Changing a nanobody's interface with a HicB family antitoxin

The target is a type II toxin-antitoxin system HicB family antitoxin from Anaerolineae: MTTFDEQYPNIAWWVQEGWIEIGQDEYSQSFIRVLDAGGLVWESQTSHTTVADALAEADAAIEQYADENGL

The starting binder is a nanobody, numbered sequentially along its chain: QVQLVESGGGLVRTGGSLRLSCAASGSTLRISSFKWYRQAPGLQREWIATILSRNRIVYASSVEGRFTGSRENEETVYLYLNNLEPEDTAVYYCEVSYSGDPNTYWGQGTQVTVSS

Co-folded model of the target and the binder:
Amino acid sequence: MTTFDEQYPNIAWWVQEGWIEIGQDEYSQSFIRVLDAGGLVWESQTSHTTVADALAEADAAIEQYADENGL
Amino acid sequence: QVQLVESGGGLVRTGGSLRLSCAASGSTLRISSFKWYRQAPGLQREWIATILSRNRIVYASSVEGRFTGSRENEETVYLYLNNLEPEDTAVYYCEVSYSGDPNTYWGQGTQVTVSS
């Protein structure tokens, strides 16, 4: 059995001090967004067929952000 | 050719400690993660920890607080096993993933045996 933290380790790390938002709202064109106290860090640019696909994209984006910022 | 070598296993008494090592070599690609797993006889393999960087480590709830991962350098990680109990007896495996490579690579495993 694969846990969420095993499958999405960058998200698991991120949410210790940040958060993610999933879903459409009135003013957002993205389905999934990555945020911290400074605001929006990344948001999806593509449509997704499943929530799992959106989570995988966000996980990869957090990895890239962390690498680019020496974290 | 990628090689992954675990070491540091052994026999210890209940309450004891060990440090496991995992060293990867043979690729020019950047390592994206190391993962630690264990498998006791007759049980399914259990995920223990993912080491993403020196400061980014995620643990399974079953070992959090007792086991500590660390990344020595780009190619080597450790797993510190503390307050060991007989149920921690297992073969411990390391897995490495490289950025841009869809394959993952596993070591041979290192046996940890905790006696009463």

Every structure and effect described here is a computational prediction, not a measurement.

Mutant 1. Arg56→Met changes a binder residue in CDR2 that hydrogen-bonds to the target's Asn10 and Leu71 backbone, rests against Trp13, Ala66 and Leu71, and forms a salt bridge with Asp67. Predicted binding worsens, and the starting design stays. The mutant cannot be placed reliably on the target. Methionine is long and flexible, but probably cannot stand in for arginine's polar tip.

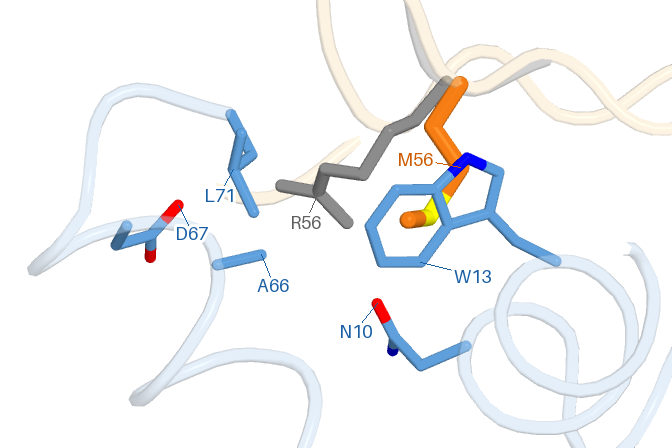
Arg56→Met overlaid on the earlier pose, with the old side chain gray, the new one orange, and target Asn10, Trp13, Ala66, Asp67 and Leu71 blue. The close-ups each come from a single predicted structure, whose polar contacts are dashed; the discussion ignores those that don't recur across predictions.

Mutant 2. Ser32→Asn + Asn55→Arg + Arg56→Asn replaces the same arginine and two residues that graze target Glu63 and Trp13, respectively. With these installed, the nanobody is expected to prove an inferior binder. No dependable pose emerges. An arginine next door apparently does not rescue this combination, though the three effects cannot be separated.

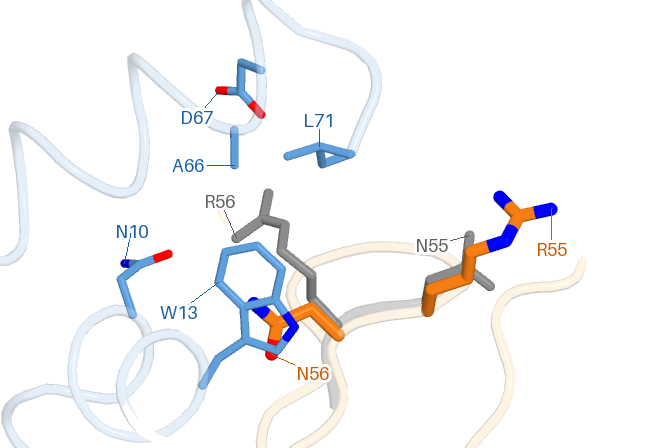
Asn55→Arg + Arg56→Asn overlaid on the earlier pose, near target Asn10, Trp13 and Asp67.

Mutant 3. Arg56→Gly removes the side chain spanning target Asn10, Trp13 and Leu71. The mutant likely ranks below the best design so far in predicted binding. Its placement is uncertain, plausibly because glycine supplies neither arginine's packing surface nor its polar reach.

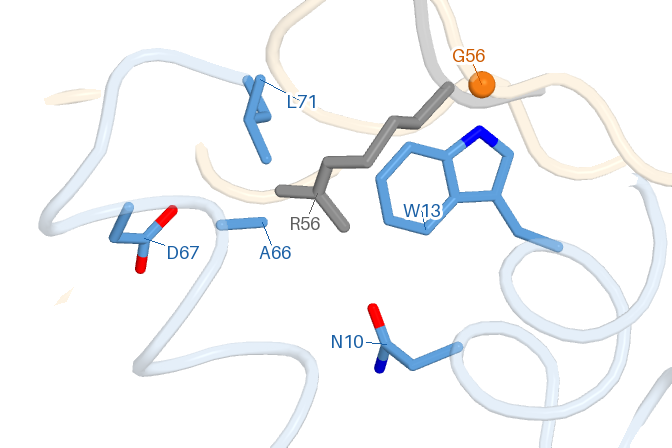
Arg56→Gly with target Asn10, Trp13, Ala66, Asp67 and Leu71.

Mutant 4. Leu52→Phe + Ser53→Arg + Asn55→Asp alters CDR2, where Leu52 lies against target Pro9 and Asn10, Ser53 hydrogen-bonds to the target's Leu71 backbone, and Asn55 brushes Trp13. Computed binding worsens. The complex has no trustworthy arrangement. Two larger side chains may crowd the site, but no single change can be blamed.

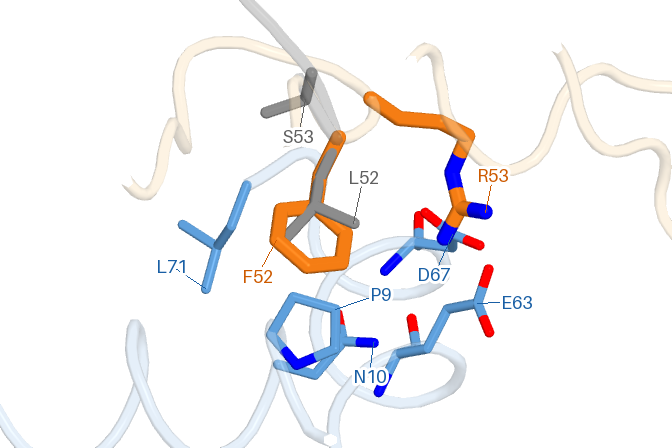
Leu52→Phe + Ser53→Arg overlaid on the earlier pose, near target Pro9, Asn10, Asp67 and Leu71.

Mutant 5. Ser53→Thr + Arg54→Gly + Ile57→Thr changes the serine bonded to the target's Leu71 backbone and two CDR2 residues without lasting contacts. The result is predicted to be a far superior binder and becomes the best design so far. Thr53 hydrogen-bonds to target Asp67, Gly54 grazes Leu71, and Thr57 brushes Trp13 and Gln16. Binder Lys35 gains a hydrogen bond to the target's Glu6 backbone, while Arg56 loses its Asp67 salt bridge and Leu71 hydrogen bond. The loop may sit more comfortably, but credit belongs to the set.

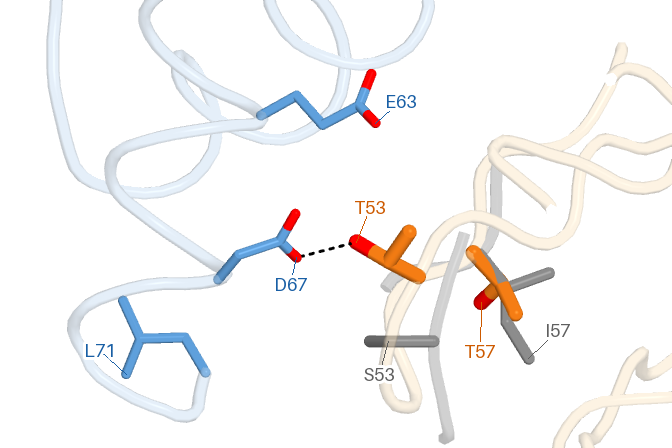
Ser53→Thr + Ile57→Thr with target Glu63, Asp67 and Leu71.

Mutant 6. Gly100→Glu changes a CDR3 residue with no persistent target contact. In predicted binding, it likely ranks below the best design so far. Glutamate finds no partner either, so contacts do not explain the result. Lost loop flexibility or repulsion from this acidic target could contribute.

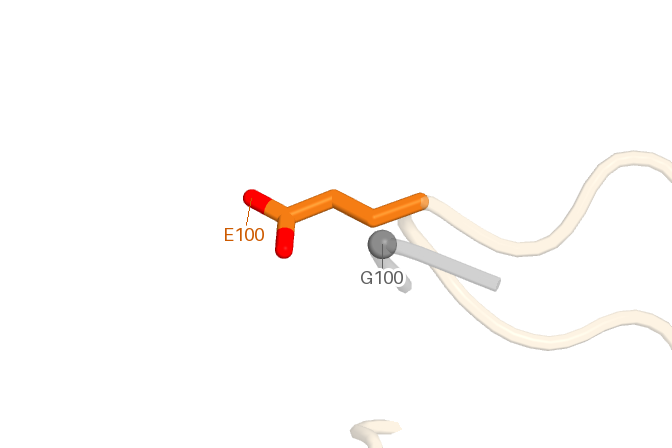
Gly100→Glu, with no target residue close enough to draw.

Mutant 7. Ile31→Val shortens a CDR1 side chain that does not steadily engage the target. Modelled binding holds, and Ile31 stays. Valine is equally uninvolved, which probably explains the tolerance.

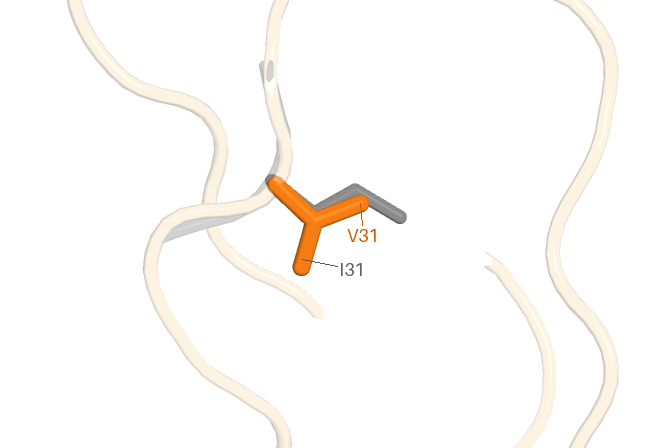
Ile31→Val, with no target residue in drawing range.

Mutant 8. Arg30→Pro + Arg56→Ala + Val58→Ile changes three binder residues. Arg30 forms salt bridges with target Glu63 and Asp67, Arg56 bonds to Asn10 and lies against Trp13, Ala66 and Leu71, and Val58 sits against Pro9, Ala12 and Trp13. With these changes, the nanobody is expected to prove a far inferior binder. It has no reliable pose. Losing Arg56 is a plausible contributor, given mutants 1 and 3, but the other changes may also matter.

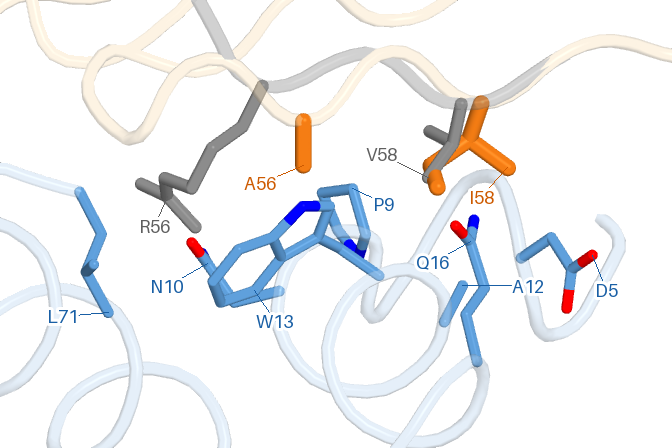
Arg56→Ala + Val58→Ile overlaid on the earlier pose, near target Pro9, Asn10, Ala12 and Trp13.

Mutant 9. Ser99→Lys replaces a CDR3 residue with no regular target partner. The mutant likely ranks above the best design so far in predicted binding, and takes its place. Lys99 forms salt bridges with target Glu63 and Asp67, while binder Arg30 gives up its bridge to Asp67. These acids lie about one helical turn apart, and a long, positive side chain probably reaches a patch that serine cannot.

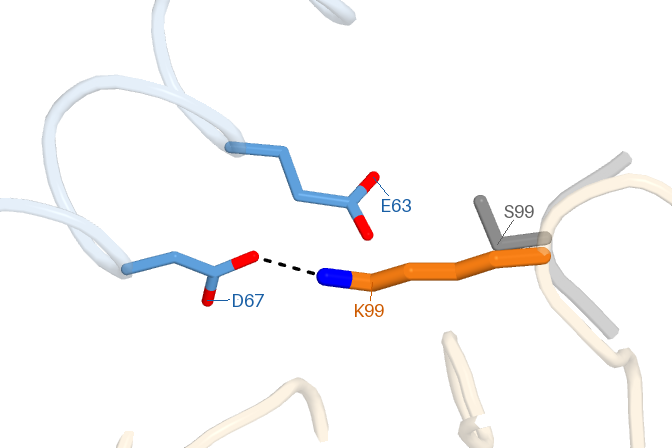
Ser99→Lys with target Glu63 and Asp67.

Mutant 10. Thr104→Pro alters a CDR3 position without sustained target contact. Predicted binding holds, and the change is not kept. Proline also makes no lasting contact, and its rigid backbone seems to be tolerated here.

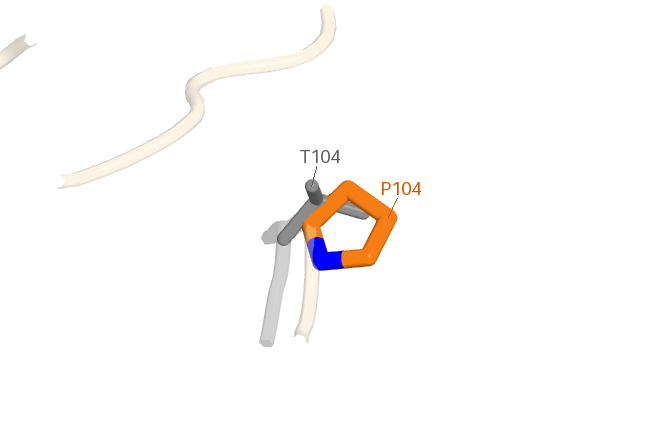
Thr104→Pro, with no target residue near enough to show.

Mutant 11. Lys35→Phe + Asn55→Tyr replaces the lysine bonded to the target's Glu6 backbone and an asparagine now grazing target Leu71. The pair is predicted to give a far inferior binder. No convincing pose results. Phenylalanine's side chain cannot donate lysine's hydrogen bond, a possible cause, although tyrosine's bulk may contribute.

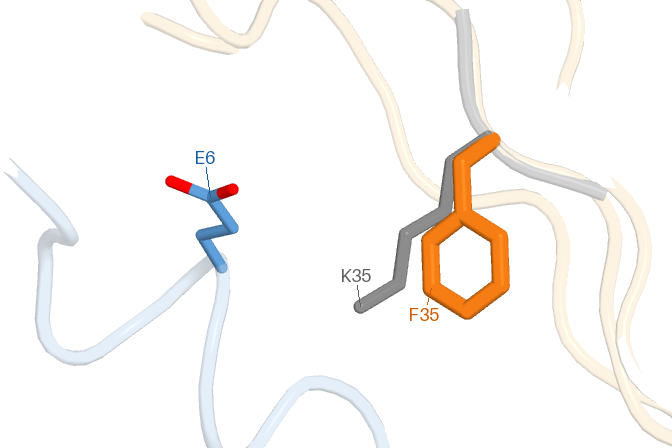
Lys35→Phe overlaid on the earlier pose, beside target Glu6.

Mutant 12. Leu52→His + Gly54→Pro + Val58→Ile changes the leucine against target Pro9 and Asn10, the glycine brushing Leu71, and the valine against Pro9, Ala12 and Trp13. Its computed binding likely ranks far below that of the best design so far. Its placement is unresolved. Disturbed packing around Pro9 and a stiffened loop are both possible reasons.

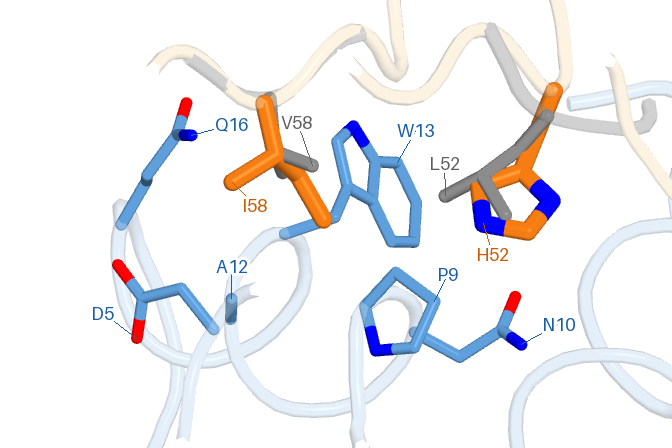
Leu52→His + Val58→Ile overlaid on the earlier pose, near target Pro9, Asn10, Ala12 and Trp13.

Mutant 13. Ser32→Asn + Arg56→Tyr changes the serine grazing target Glu63 and the arginine contacting Asn10, Trp13, Ala66 and Leu71. Predicted binding worsens sharply. There is no dependable pose to inspect. A rigid ring may be unable to copy arginine's contacts, though the change at 32 is never tested alone.

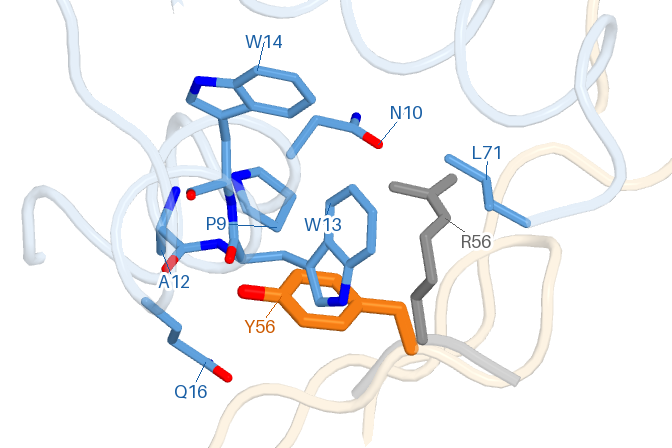
Arg56→Tyr overlaid on the earlier pose, near target Asn10, Trp13 and Leu71.

Mutant 14. Gly54→Leu + Val58→Leu enlarges the glycine brushing target Leu71 and the valine against Pro9, Ala12 and Trp13. With both installed, the nanobody is expected to prove a far inferior binder. It cannot be positioned with confidence. Space may be tight at either site, or the loop may need glycine's flexibility.

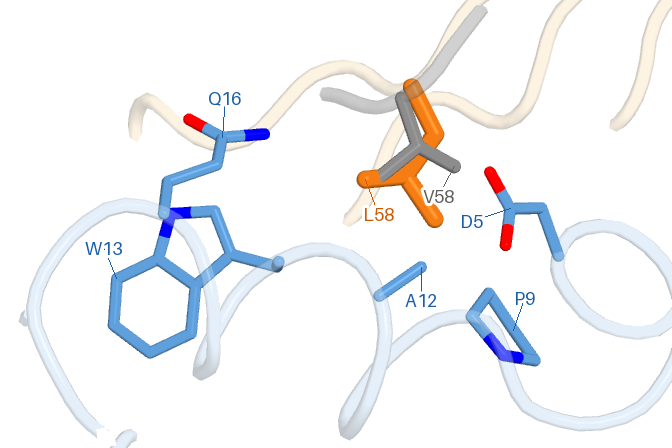
Val58→Leu overlaid on the earlier pose, near target Pro9, Ala12 and Trp13.

Mutant 15. Asp101→Glu lengthens a CDR3 acid that has no stable target contact. In predicted binding it likely ranks alongside the best design so far, which is retained. Glutamate keeps the charge and gains no partner, so the target presumably sees little difference.

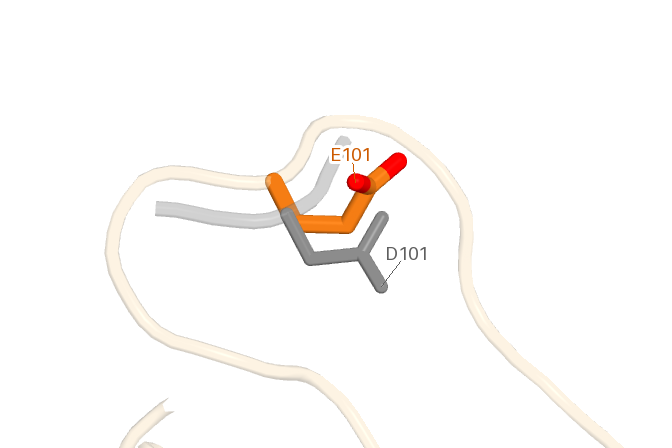
Asp101→Glu, with no target residue close enough to appear.

Mutant 16. Ser32→Arg + Lys99→Asn changes the serine grazing target Glu63 and the lysine bridging Glu63 and Asp67. Modelled binding worsens. Arg32 lies against Glu63 and forms a salt bridge with it, but Asn99 has no lasting contact, and binder Lys35 loses its bond to the target's Glu6 backbone. The position of the positive charge appears to matter.

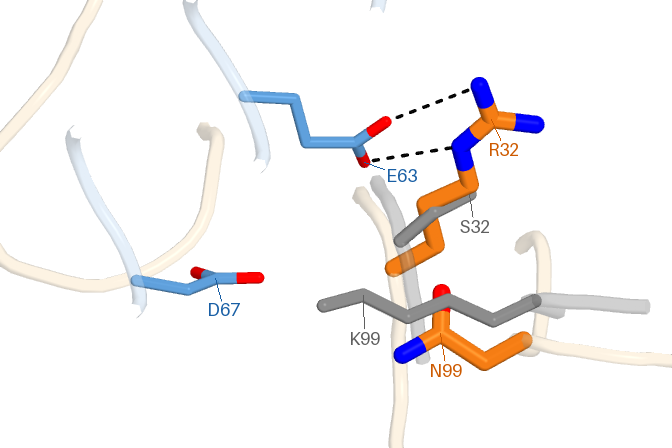
Ser32→Arg + Lys99→Asn with target Glu63 and Asp67.

Mutant 17. Thr53→Leu replaces the threonine hydrogen-bonded to target Asp67. The mutant is predicted to be a far inferior binder. Leu53 only skims Asp67 and Leu71, although binder Arg30 regains its Asp67 salt bridge. Since serine and threonine both make hydrogen bonds here, the position probably suits a small side chain with a hydroxyl group.

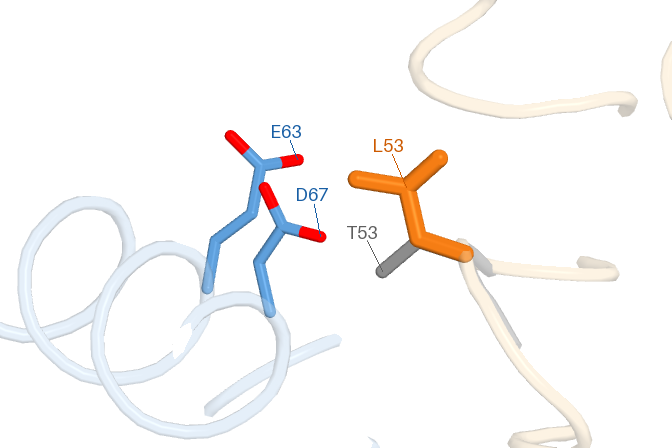
Thr53→Leu with target Glu63 and Asp67.

Mutant 18. Arg56→His shortens the residue that bonds to target Asn10 and rests against Trp13, Ala66 and Leu71. It likely ranks far below the best design so far in computed binding. Histidine keeps only the Trp13 contact. Binder Leu52 gains packing with Trp13 and Val58 with Asp5, but at target Glu6, Lys35 loses its hydrogen bond and Tyr37 its packing. Without arginine's reach, the binder seems to shift.

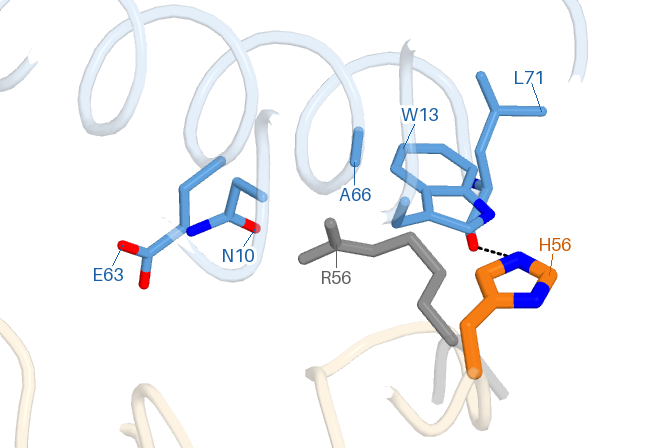
Arg56→His with target Asn10, Trp13, Ala66 and Leu71.

Mutant 19. Thr50→Ala + Asp101→Glu changes a CDR2 threonine lying against target Pro9 and the unengaged CDR3 acid. Predicted binding improves, and both changes are kept. Ala50 only brushes Pro9, Glu101 still lacks a partner, and binder Thr53 gains packing against target Glu63. Because Asp101→Glu alone is neutral in mutant 15, alanine is the likelier cause, perhaps by letting CDR2 settle closer.

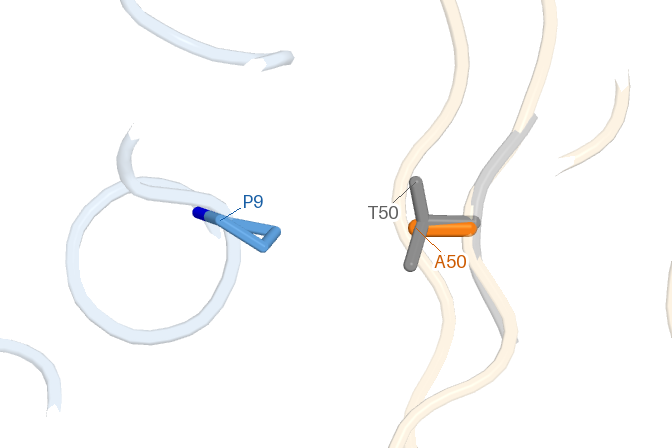
Thr50→Ala with target Pro9.

The overall best design carries Thr50→Ala + Ser53→Thr + Arg54→Gly + Ile57→Thr + Ser99→Lys + Asp101→Glu. Its interface is modelled with confidence, and it is predicted to bind far better than the start.

Its sequence is: QVQLVESGGGLVRTGGSLRLSCAASGSTLRISSFKWYRQAPGLQREWIAAILTGNRTVYASSVEGRFTGSRENEETVYLYLNNLEPEDTAVYYCEVSYKGEPNTYWGQGTQVTVSS

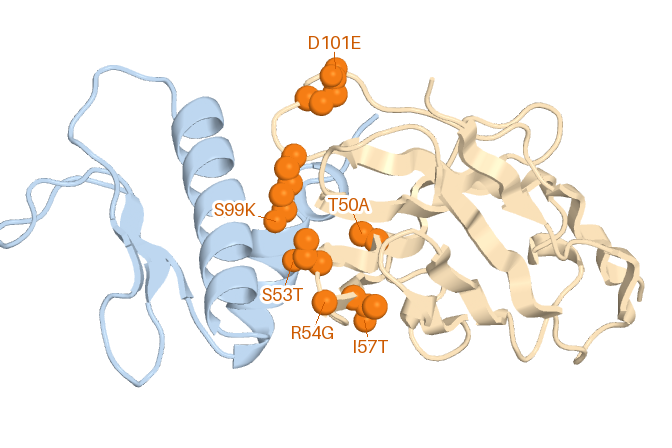
The whole final complex, with the target pale blue, the binder pale orange, and side chains that differ from the start as orange spheres.

The predictions favor a binder that spans two helical stretches of this target. On the first, framework Tyr37 and Trp47 supply aromatic packing around target Asp5 and Glu6, while Tyr37 and Lys35 hydrogen-bond to Glu6. Hydrophobic Leu52 and Val58 cover target Pro9 and its neighbors, apparently helped by a small residue at binder position 50. Arg56 links the stretches, bonding to target Asn10 and lying against Trp13, Ala66 and Leu71.

On the second stretch, the acidic Glu63 and Asp67 favor polar and positive partners. In the final model, binder Ser32 hydrogen-bonds to Glu63, Thr53 rests against both acids and bonds to Asp67, and Lys99 keeps its Asp67 salt bridge.

The predictions disfavor every tested replacement of Arg56, leucine at 53 and glutamate at 100. They also caution against rings at 35 or 52 and larger residues at 54 or 58, though that evidence comes only from combined changes.